# Reshaping a minibinder for a hemerythrin family protein

The target is a hemerythrin family protein from a Rhodocyclaceae bacterium. The site is a mostly helical surface, and the binder is an 84-residue miniprotein that meets it with two helices.

Target sequence: MPLIEWNASMATGHMEIDAQHTVLVAILNRLHDSIQAGEGEATTALVLKELIEYTRYHFRSEEALMVHIPSEVAQAHKNNHARLIQQVREFEAQCERGEIHPSELLDFLKDWLLLHITGTDKQLASALNKERQPA

Starting binder: MSLEEEIKELEKKLDELYDELGKGIAELEALYLDVYEKTRGKSKEERAKAKEEVMKKDREYMEKFNKKAEAIEKEIEEREKKLQ

Predicted complex (target, then binder):
């Protein structure tokens, strides 16, 4: 059973962002599967590193699109992106020291990703589309 | 005010609503990030409760936003039909 099942309500309508979101969900589900299957610390750590690196890449893609929204709003989102990355790195370090289980990081990222997909993407997609133009 | 001018004012109002959405979402995401920091050293139950409170605020915020956006869109559509 996947941790997150992708569905149409999660789509923003922006092709590149939606594609990246499906990849994030897939990597997150792989991390979940690695933990549940007991695939070992090396395999789980590799999947976690891939998730973090892809998340950073995804944030760069979103930040490039933020030129289309008010600068004050864009800065707030960029600050949240930086805070998330910092917290994830802190989680990763705690996992390496055996202080927390990787499932706690997984739960944190799952909930954050769902909040992020349903909120930020709606605003960003609206800024890129002008479907209210009468003839 | 002409119908074209009314539509332009409604479109501006809708744009402002979407700008406010961005601020509201950023604040909700910040509140979610705060949950982890504020529940450090607390039980899993306390953290889960704090998370659910943020997720509830998110659902309520998005419901209110969607209703406002739909109302403005309908007013625009009504006026566009009168121009045709």
């Amino acid at each position: 059973m996947p941790l997150i099942e992708w569905n149409a309500s999660m789509a923003t309508g922006h092709m590149e962002i939606d594609a990246q979101h499906t990849v994030l969900v897939a990597i997150l589900n792989r991390l979940h599967d690695s933990i549940q299957a007991g695939e070992g610390e090396a395999t789980t750590a590799l999947v976690l590193k891939e998730l973090i690196e892809y998340t950073r890449y995804h944030f760069r893609s979103e930040e490039a699109l933020m030129v289309h929204i008010p600068s004050e709003v864009a800065q707030a989102h960029k600050n949240n992106h930086a805070r998330l990355i910092q917290q994830v790195r802190e989680f990763e370090a705690q996992c390496e020291r055996g202080e927390i289980h990787p499932s706690e990081l997984l739960d944190f990222l799952k909930d954050w990703l769902l909040l992020h997909i349903t909120g930020t993407d709606k605003q960003l997609a609206s800024a890129l589309n002008k479907e209210r133009q009468p003839a | 005010m002409s119908l074209e001018e009314e539509i332009k004012e409604l479109e501006k109002k809708l744009d402002e609503l979407y700008d406010e959405l961005g601020k509201g979402i950023a604040e909700l995401e910040a509140l979610y990030l705060d949950v982890y920091e504020k529940t450090r050293g607390k039980s899993k139950e306390e953290r889960a409760k704090a998370k659910e409170e943020v997720m509830k605020k998110d659902r309520e915020y998005m419901e209110k936003f969607n209703k406002k956006a739909e109302a403005i869109e309908k007013e625009i559509e009504e006026r566009e039909k009168k121009l045709q």

Every structure and every effect on binding here is computed, not measured. Each mutant is made from, and compared with, the best design so far, called the incumbent. All changes are to the binder.

## Phenylalanine at 22, aspartate at 32

Do phenylalanine in place of Gly22 and aspartate in place of Tyr32 disrupt association with the target? Yes, predicted association is severely disrupted.

In the first helix, Gly22 makes a backbone hydrogen bond to target His77, while Tyr32 lies against target Phe108, Asp111 and Trp112. The mutant cannot be placed reliably. Crowding at 22 or a charge beside Asp111 could be responsible.

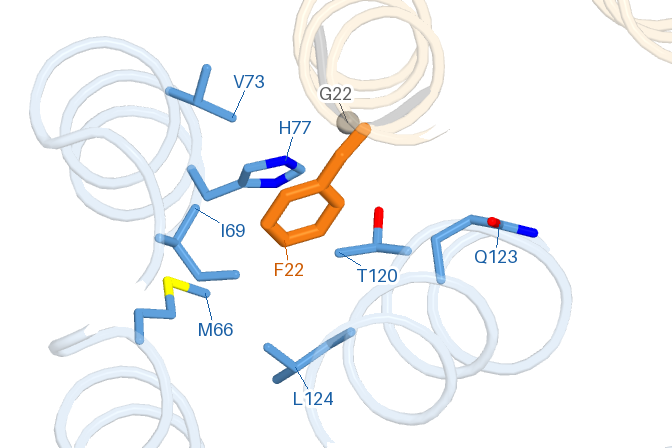
Phenylalanine in place of Gly22 near target Val73 and His77, with the old residue gray, the new orange and the target's blue. Dashes in these pictures mark polar contacts in a single prediction; the text goes by what most predictions agree on, which may be fewer bonds.

## Methionine at 51

Is methionine in place of Lys51 predicted to improve on the incumbent? No, it is a large step backward.

Lys51, in the second helix, forms a salt bridge with target Asp111. Methionine has similar reach but no charge, and no convincing complex emerges, suggesting that the charge pair matters.

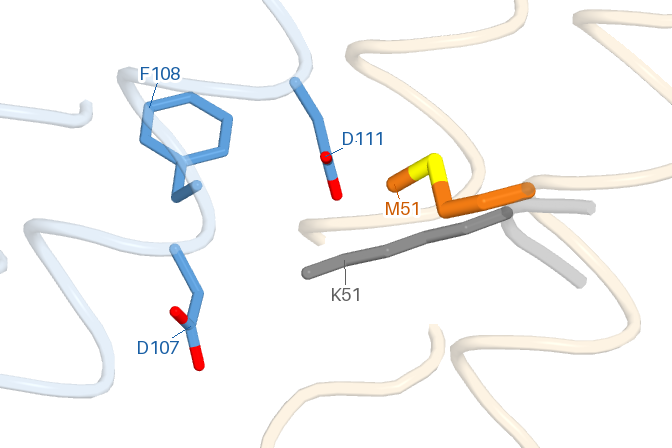
Methionine in place of Lys51, with target Asp107, Phe108 and Asp111.

## Phenylalanine at 55

Which way does predicted affinity move with phenylalanine in place of Met55? Upward, and this mutant becomes the incumbent.

Both side chains reach from the second helix to target Asp111 and Leu115. Since the partners are unchanged, the broader, stiffer ring may simply cover them better.

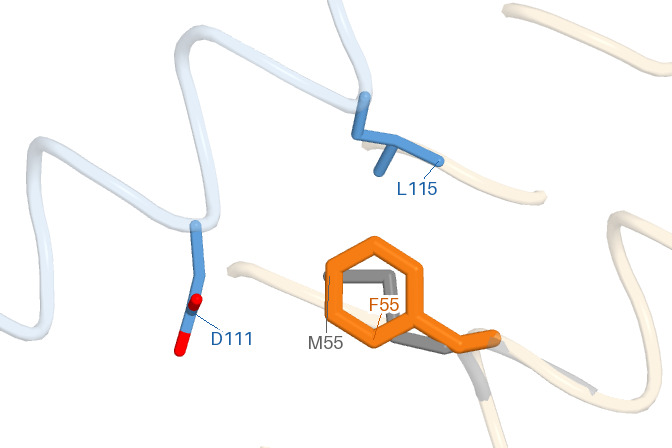
Phenylalanine in place of Met55, with target Asp111 and Leu115.

## Glutamine at 29, glutamate at 55

Do glutamine in place of Glu29 and glutamate in place of Phe55 enhance binding? No, they sharply reduce predicted binding.

Both original residues rest against target Leu115, whereas the mutant's placement is uncertain. Glutamate probably suits neither that greasy leucine nor the target's acidic Asp111, though the change at 29 may contribute.

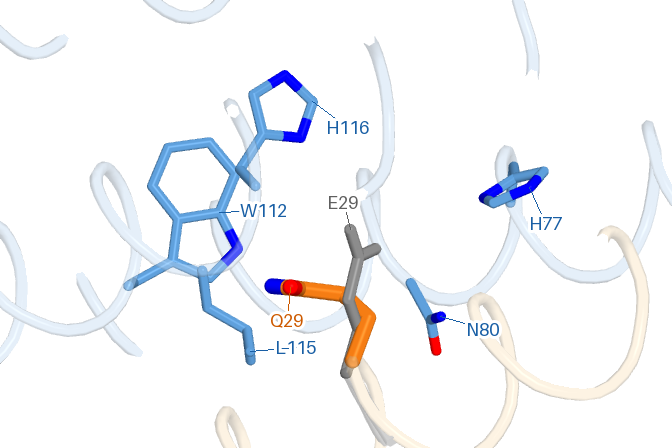
Glutamine in place of Glu29, overlaid on the earlier design's pose, with target Asn80, Trp112 and Leu115.

## Glutamine at 15, histidine at 25, tyrosine at 29

With glutamine in place of Asp15, histidine in place of Ile25 and tyrosine in place of Glu29, is affinity lost? Yes, much predicted affinity is lost.

Asp15 grazes target Lys130, Ile25 meets target His77 and Gly119, and Glu29 meets target Leu115. No dependable arrangement remains, perhaps because two new rings a turn apart crowd the interface.

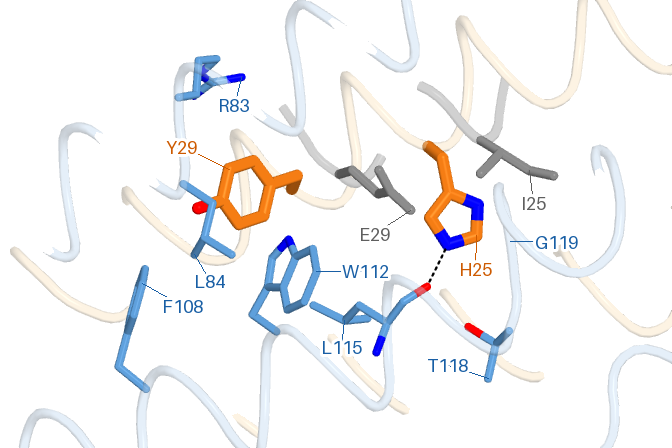
Tyrosine in place of Glu29 and histidine in place of Ile25, with target Trp112, Leu115 and Gly119.

## Glutamine at 18

Does glutamine in place of Tyr18 cost us anything? No, predicted binding roughly holds, and the incumbent stays.

Tyrosine leans on target Ser126, which glutamine only brushes. That contact seems to contribute little at this stage.

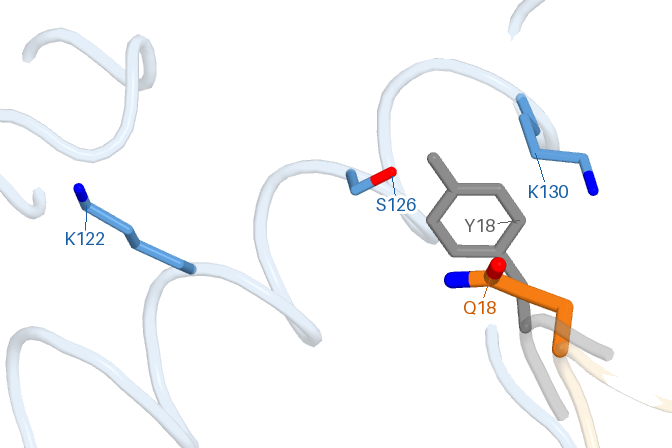
Glutamine in place of Tyr18, with target Lys122, Ser126 and Lys130.

## Arginine at 21, alanine at 33, glutamate at 47

Do arginine in place of Leu21, alanine in place of Leu33 and glutamate in place of Arg47 disrupt association? Yes, modelled association is badly disrupted.

Leu21 touches target Lys122, and Arg47 scarcely reaches target Glu104. Leu33 nestles among target Asn80, Arg83, Leu84, Gln87 and Phe108. The mutant has no clear docking position. A gap left by alanine is one plausible cause among the three changes.

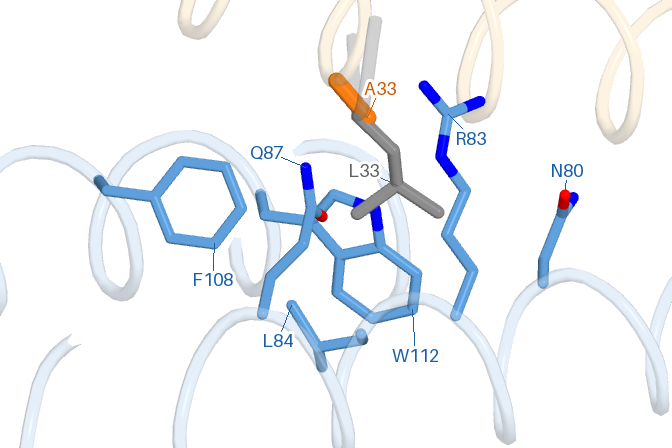
Alanine in place of Leu33, with target Arg83, Leu84 and Phe108.

## Phenylalanine at 22, leucine at 36

Are phenylalanine in place of Gly22 and leucine in place of Tyr36 predicted to be an improvement? No, they are a long step backward.

Gly22 skims target Val73, His77 and Gln123, and Tyr36 sits against target Phe91 and Phe108. As with the earlier Phe22 mutant, no trustworthy complex appears. Space at 22 may be tight, although that change is not isolated.

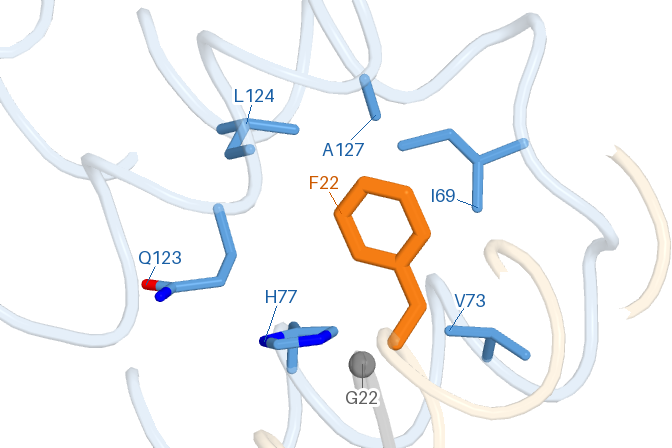
Phenylalanine in place of Gly22, with target Val73, His77 and Gln123.

## Methionine at 11, threonine at 33

Where does predicted affinity go with methionine in place of Glu11 and threonine in place of Leu33? Steeply downward.

Glu11 has no lasting contact, while Leu33 occupies the patch around target Leu84 and Phe108. The mutant finds no settled fit, and short, polar threonine seems the likelier reason.

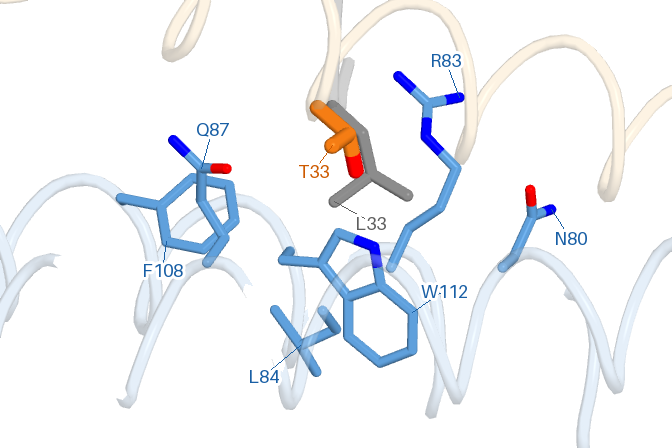
Threonine in place of Leu33, with target Leu84, Gln87 and Phe108.

## Glycine at 21, phenylalanine at 33, asparagine at 58

Do glycine in place of Leu21, phenylalanine in place of Leu33 and asparagine in place of Asp58 enhance binding? Yes, predicted binding is greatly enhanced, and all three are kept.

Phe33 retains target Arg83, Leu84 and Phe108, trading Asn80 and Gln87 for Trp112. Gly21 gives up target Lys122 and grazes Gln123, while Asn58 stays against target Leu115. Elsewhere, binder Tyr18 gains contacts with target Gln123 and Ala127, and binder Tyr32 loses its hydrogen bond to the backbone of target Phe108. Fuller aromatic packing may help, but the credit belongs to the set.

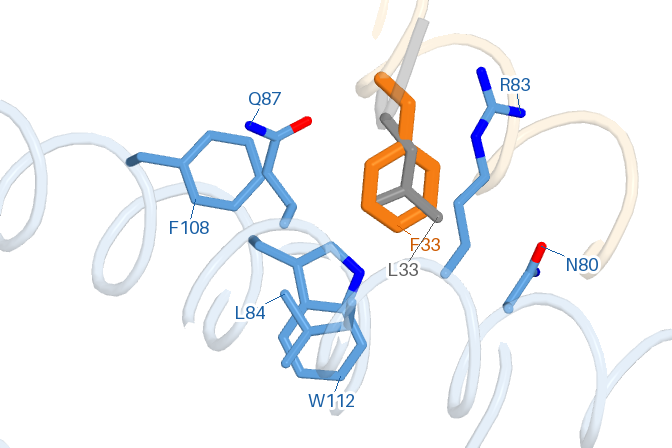
Phenylalanine in place of Leu33, with target Leu84, Phe108 and Trp112.

## Glutamine at 55

Does the mutant with glutamine in place of Phe55 lose affinity? Yes, the predicted loss is large.

The ring covers target Asp111, Leu114 and Leu115, but glutamine hardly reaches even Asp111. New hydrogen bonds elsewhere, to target Trp112 and Arg83, do not compensate. This single change argues that the leucines need a hydrophobic partner.

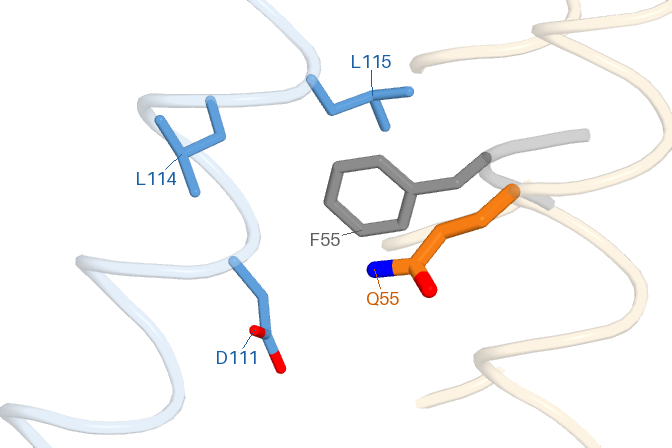
Glutamine in place of Phe55, with target Asp111, Leu114 and Leu115.

## Lysine at 22, isoleucine at 54

Do lysine in place of Gly22 and isoleucine in place of Val54 cost us anything? Yes, a great deal of computed binding.

Gly22 lies just within reach of target Val73 and Gln123, and Val54 touches target Leu115. The mutant's position is unresolved, which again fits crowding at 22 without clearing isoleucine.

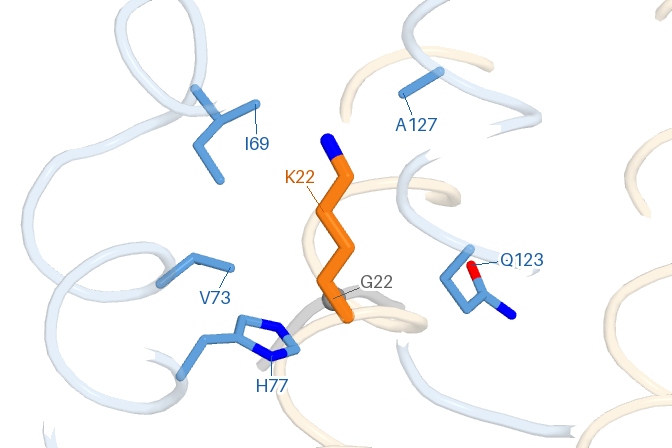
Lysine in place of Gly22, with target Val73, His77 and Gln123.

## Threonine at 19, leucine at 23

Do threonine in place of Asp19 and leucine in place of Lys23 disrupt association? No, predicted association is promoted, and both join the incumbent.

Position 19 shifts from target Pro70 to Glu72, while position 23 keeps target Glu72 and Val73. Threonine may ease repulsion near the glutamate, and leucine may better suit the valine.

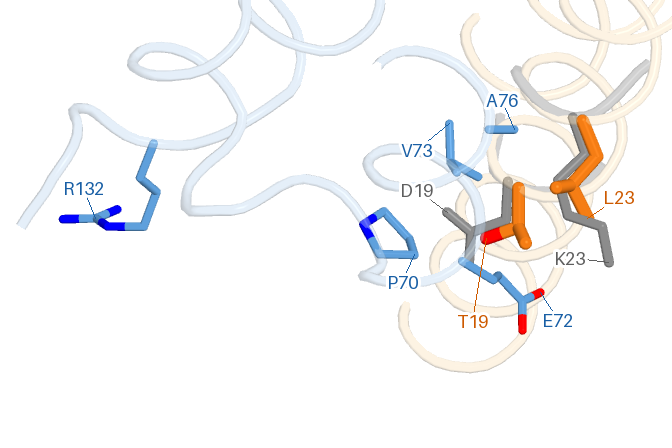
Leucine in place of Lys23 and threonine in place of Asp19, with target Pro70, Glu72 and Val73.

## Phenylalanine at 32, valine at 36

Are phenylalanine in place of Tyr32 and valine in place of Tyr36 predicted to improve on the incumbent? Yes, they are an improvement and carry forward.

Phe32 keeps target Phe108, Asp111, Trp112 and Leu115. Val36 keeps target Phe91 and Phe108 but loses tyrosine's hydrogen bond to Glu104. Binder Glu29 switches a hydrogen bond from target Asn80 to Trp112. This aromatic patch may prefer wholly nonpolar partners.

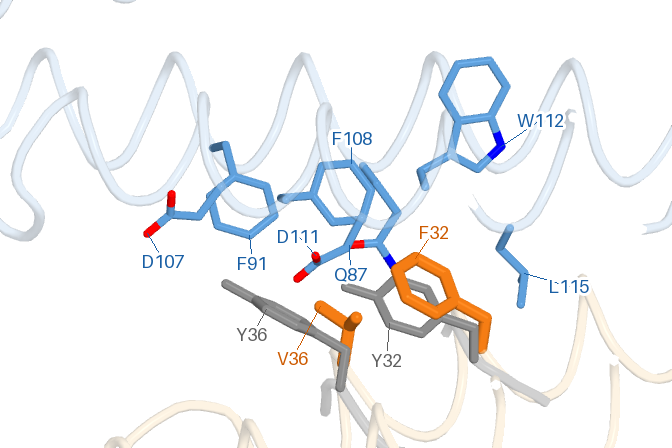
Phenylalanine in place of Tyr32 and valine in place of Tyr36, with target Phe91, Phe108 and Trp112.

## Lysine at 40, proline at 54

Which way does predicted affinity move with lysine in place of Arg40 and proline in place of Val54? Hardly anywhere, so neither is kept.

In the binder's loop, a hydrogen bond to target Gln94 fades to a light touch, as does position 54's packing against target Leu115. A new salt bridge from binder Lys44 to target Asp107 may offset this. Proline usually strains a helix, and the contacts do not explain its tolerance here.

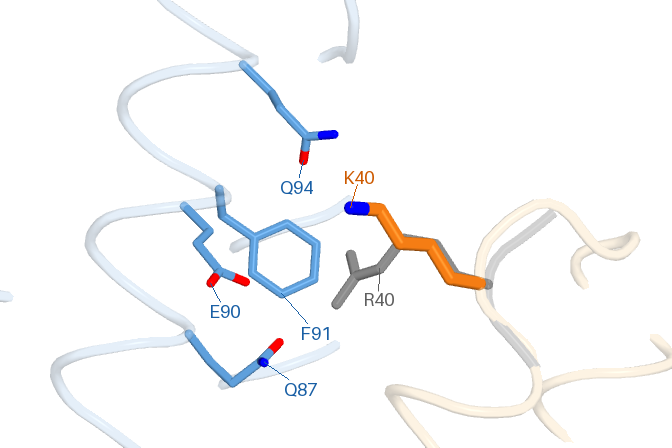
Lysine in place of Arg40, with target Glu90 and Gln94.

## Glycine at 15, leucine at 30

Do glycine in place of Asp15 and leucine in place of Ala30 enhance binding? No, they reduce predicted binding.

Glycine removes the salt bridge that Asp15 now makes with target Lys130, and may also loosen the helix. Leucine, like alanine, only brushes target Asn80 and Arg83, apparently offering little in return.

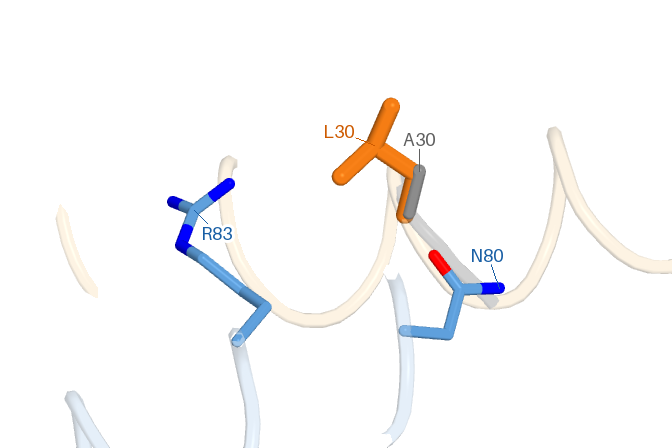
Leucine in place of Ala30, with target Asn80 and Arg83.

## Glutamine at 37, asparagine at 55, leucine at 65

With glutamine in place of Glu37, asparagine in place of Phe55 and leucine in place of Phe65, is affinity lost? Yes, predicted affinity falls.

Gln37 gives up a salt bridge to target Arg83 and a hydrogen bond to Gln87. Asn55 keeps only a trace of contact with target Leu115, and Leu65 draws back from target Gln123. Any of these losses could matter.

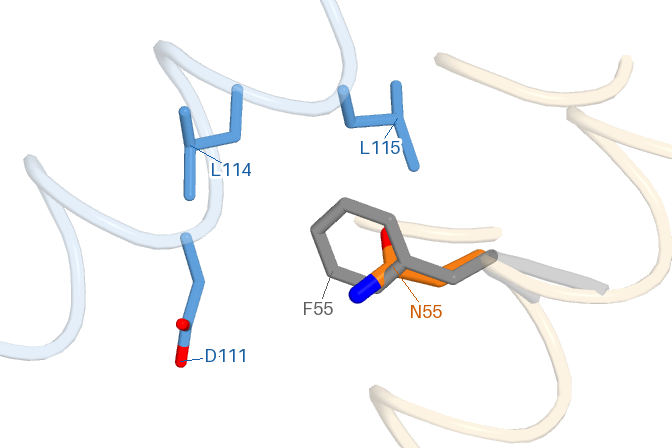
Asparagine in place of Phe55, with target Asp111, Leu114 and Leu115.

## Leucine at 33, tyrosine at 65

Do leucine in place of Phe33 and tyrosine in place of Phe65 cost us anything? Yes, modelled binding is weaker.

Leucine regains target Gln87 but loses Asn80 and Trp112, while either ring at 65 rests on target Gln123. This fits a preference for phenylalanine at 33, though tyrosine may share the blame.

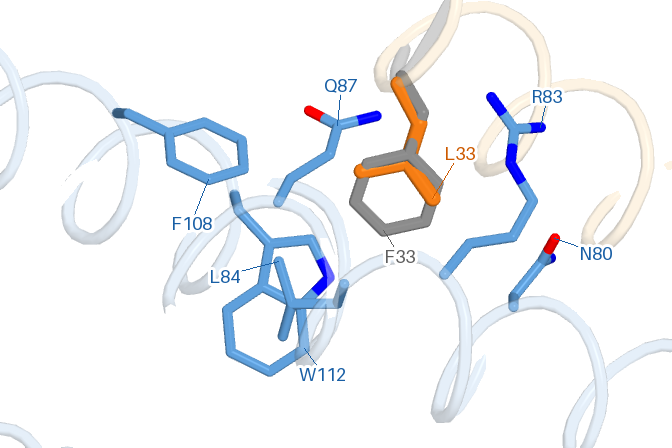
Leucine in place of Phe33, with target Asn80, Gln87 and Trp112.

## What this target wants from a binder

The best design carries Thr19, Gly21, Leu23, Phe32, Phe33, Val36, Phe55 and Asn58. Its complex is confidently modelled, and it is predicted to bind far better than the starting binder.

Final binder: MSLEEEIKELEKKLDELYTEGGLGIAELEALFFDVVEKTRGKSKEERAKAKEEVFKKNREYMEKFNKKAEAIEKEIEEREKKLQ

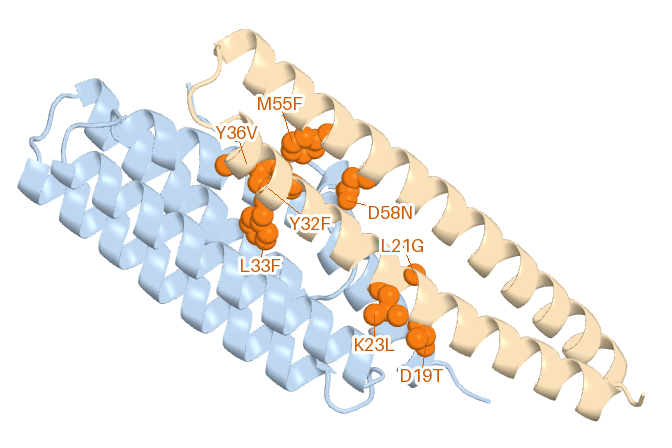
The final complex, with the target pale blue, the binder pale orange and side chains that differ from the start as orange spheres.

The predictions favor a hydrophobic center. Binder Phe32, Phe33 and Val36 together cover target Leu84, Phe91, Phe108 and Trp112, while binder Phe55 covers target Leu114 and Leu115. The case for Phe55 is the clearest, because single changes support it. Near target Glu72 and Val73, the predictions prefer threonine at 19 and leucine at 23 to the original charged pair.

Around that center, they favor matched charges, especially binder Lys51 against target Asp111. Binder Glu37 against target Arg83 and binder Asp15 against target Lys130 also look worth keeping, as does binder Glu29, with its hydrogen bonds to target Trp112, His116 and Thr120. The evidence for these three comes only from combined changes.

The predictions disfavor polar side chains at 55 and an uncharged methionine at 51. Less directly, they warn against small side chains at 33, bulky ones at 22, and rings at both 25 and 29.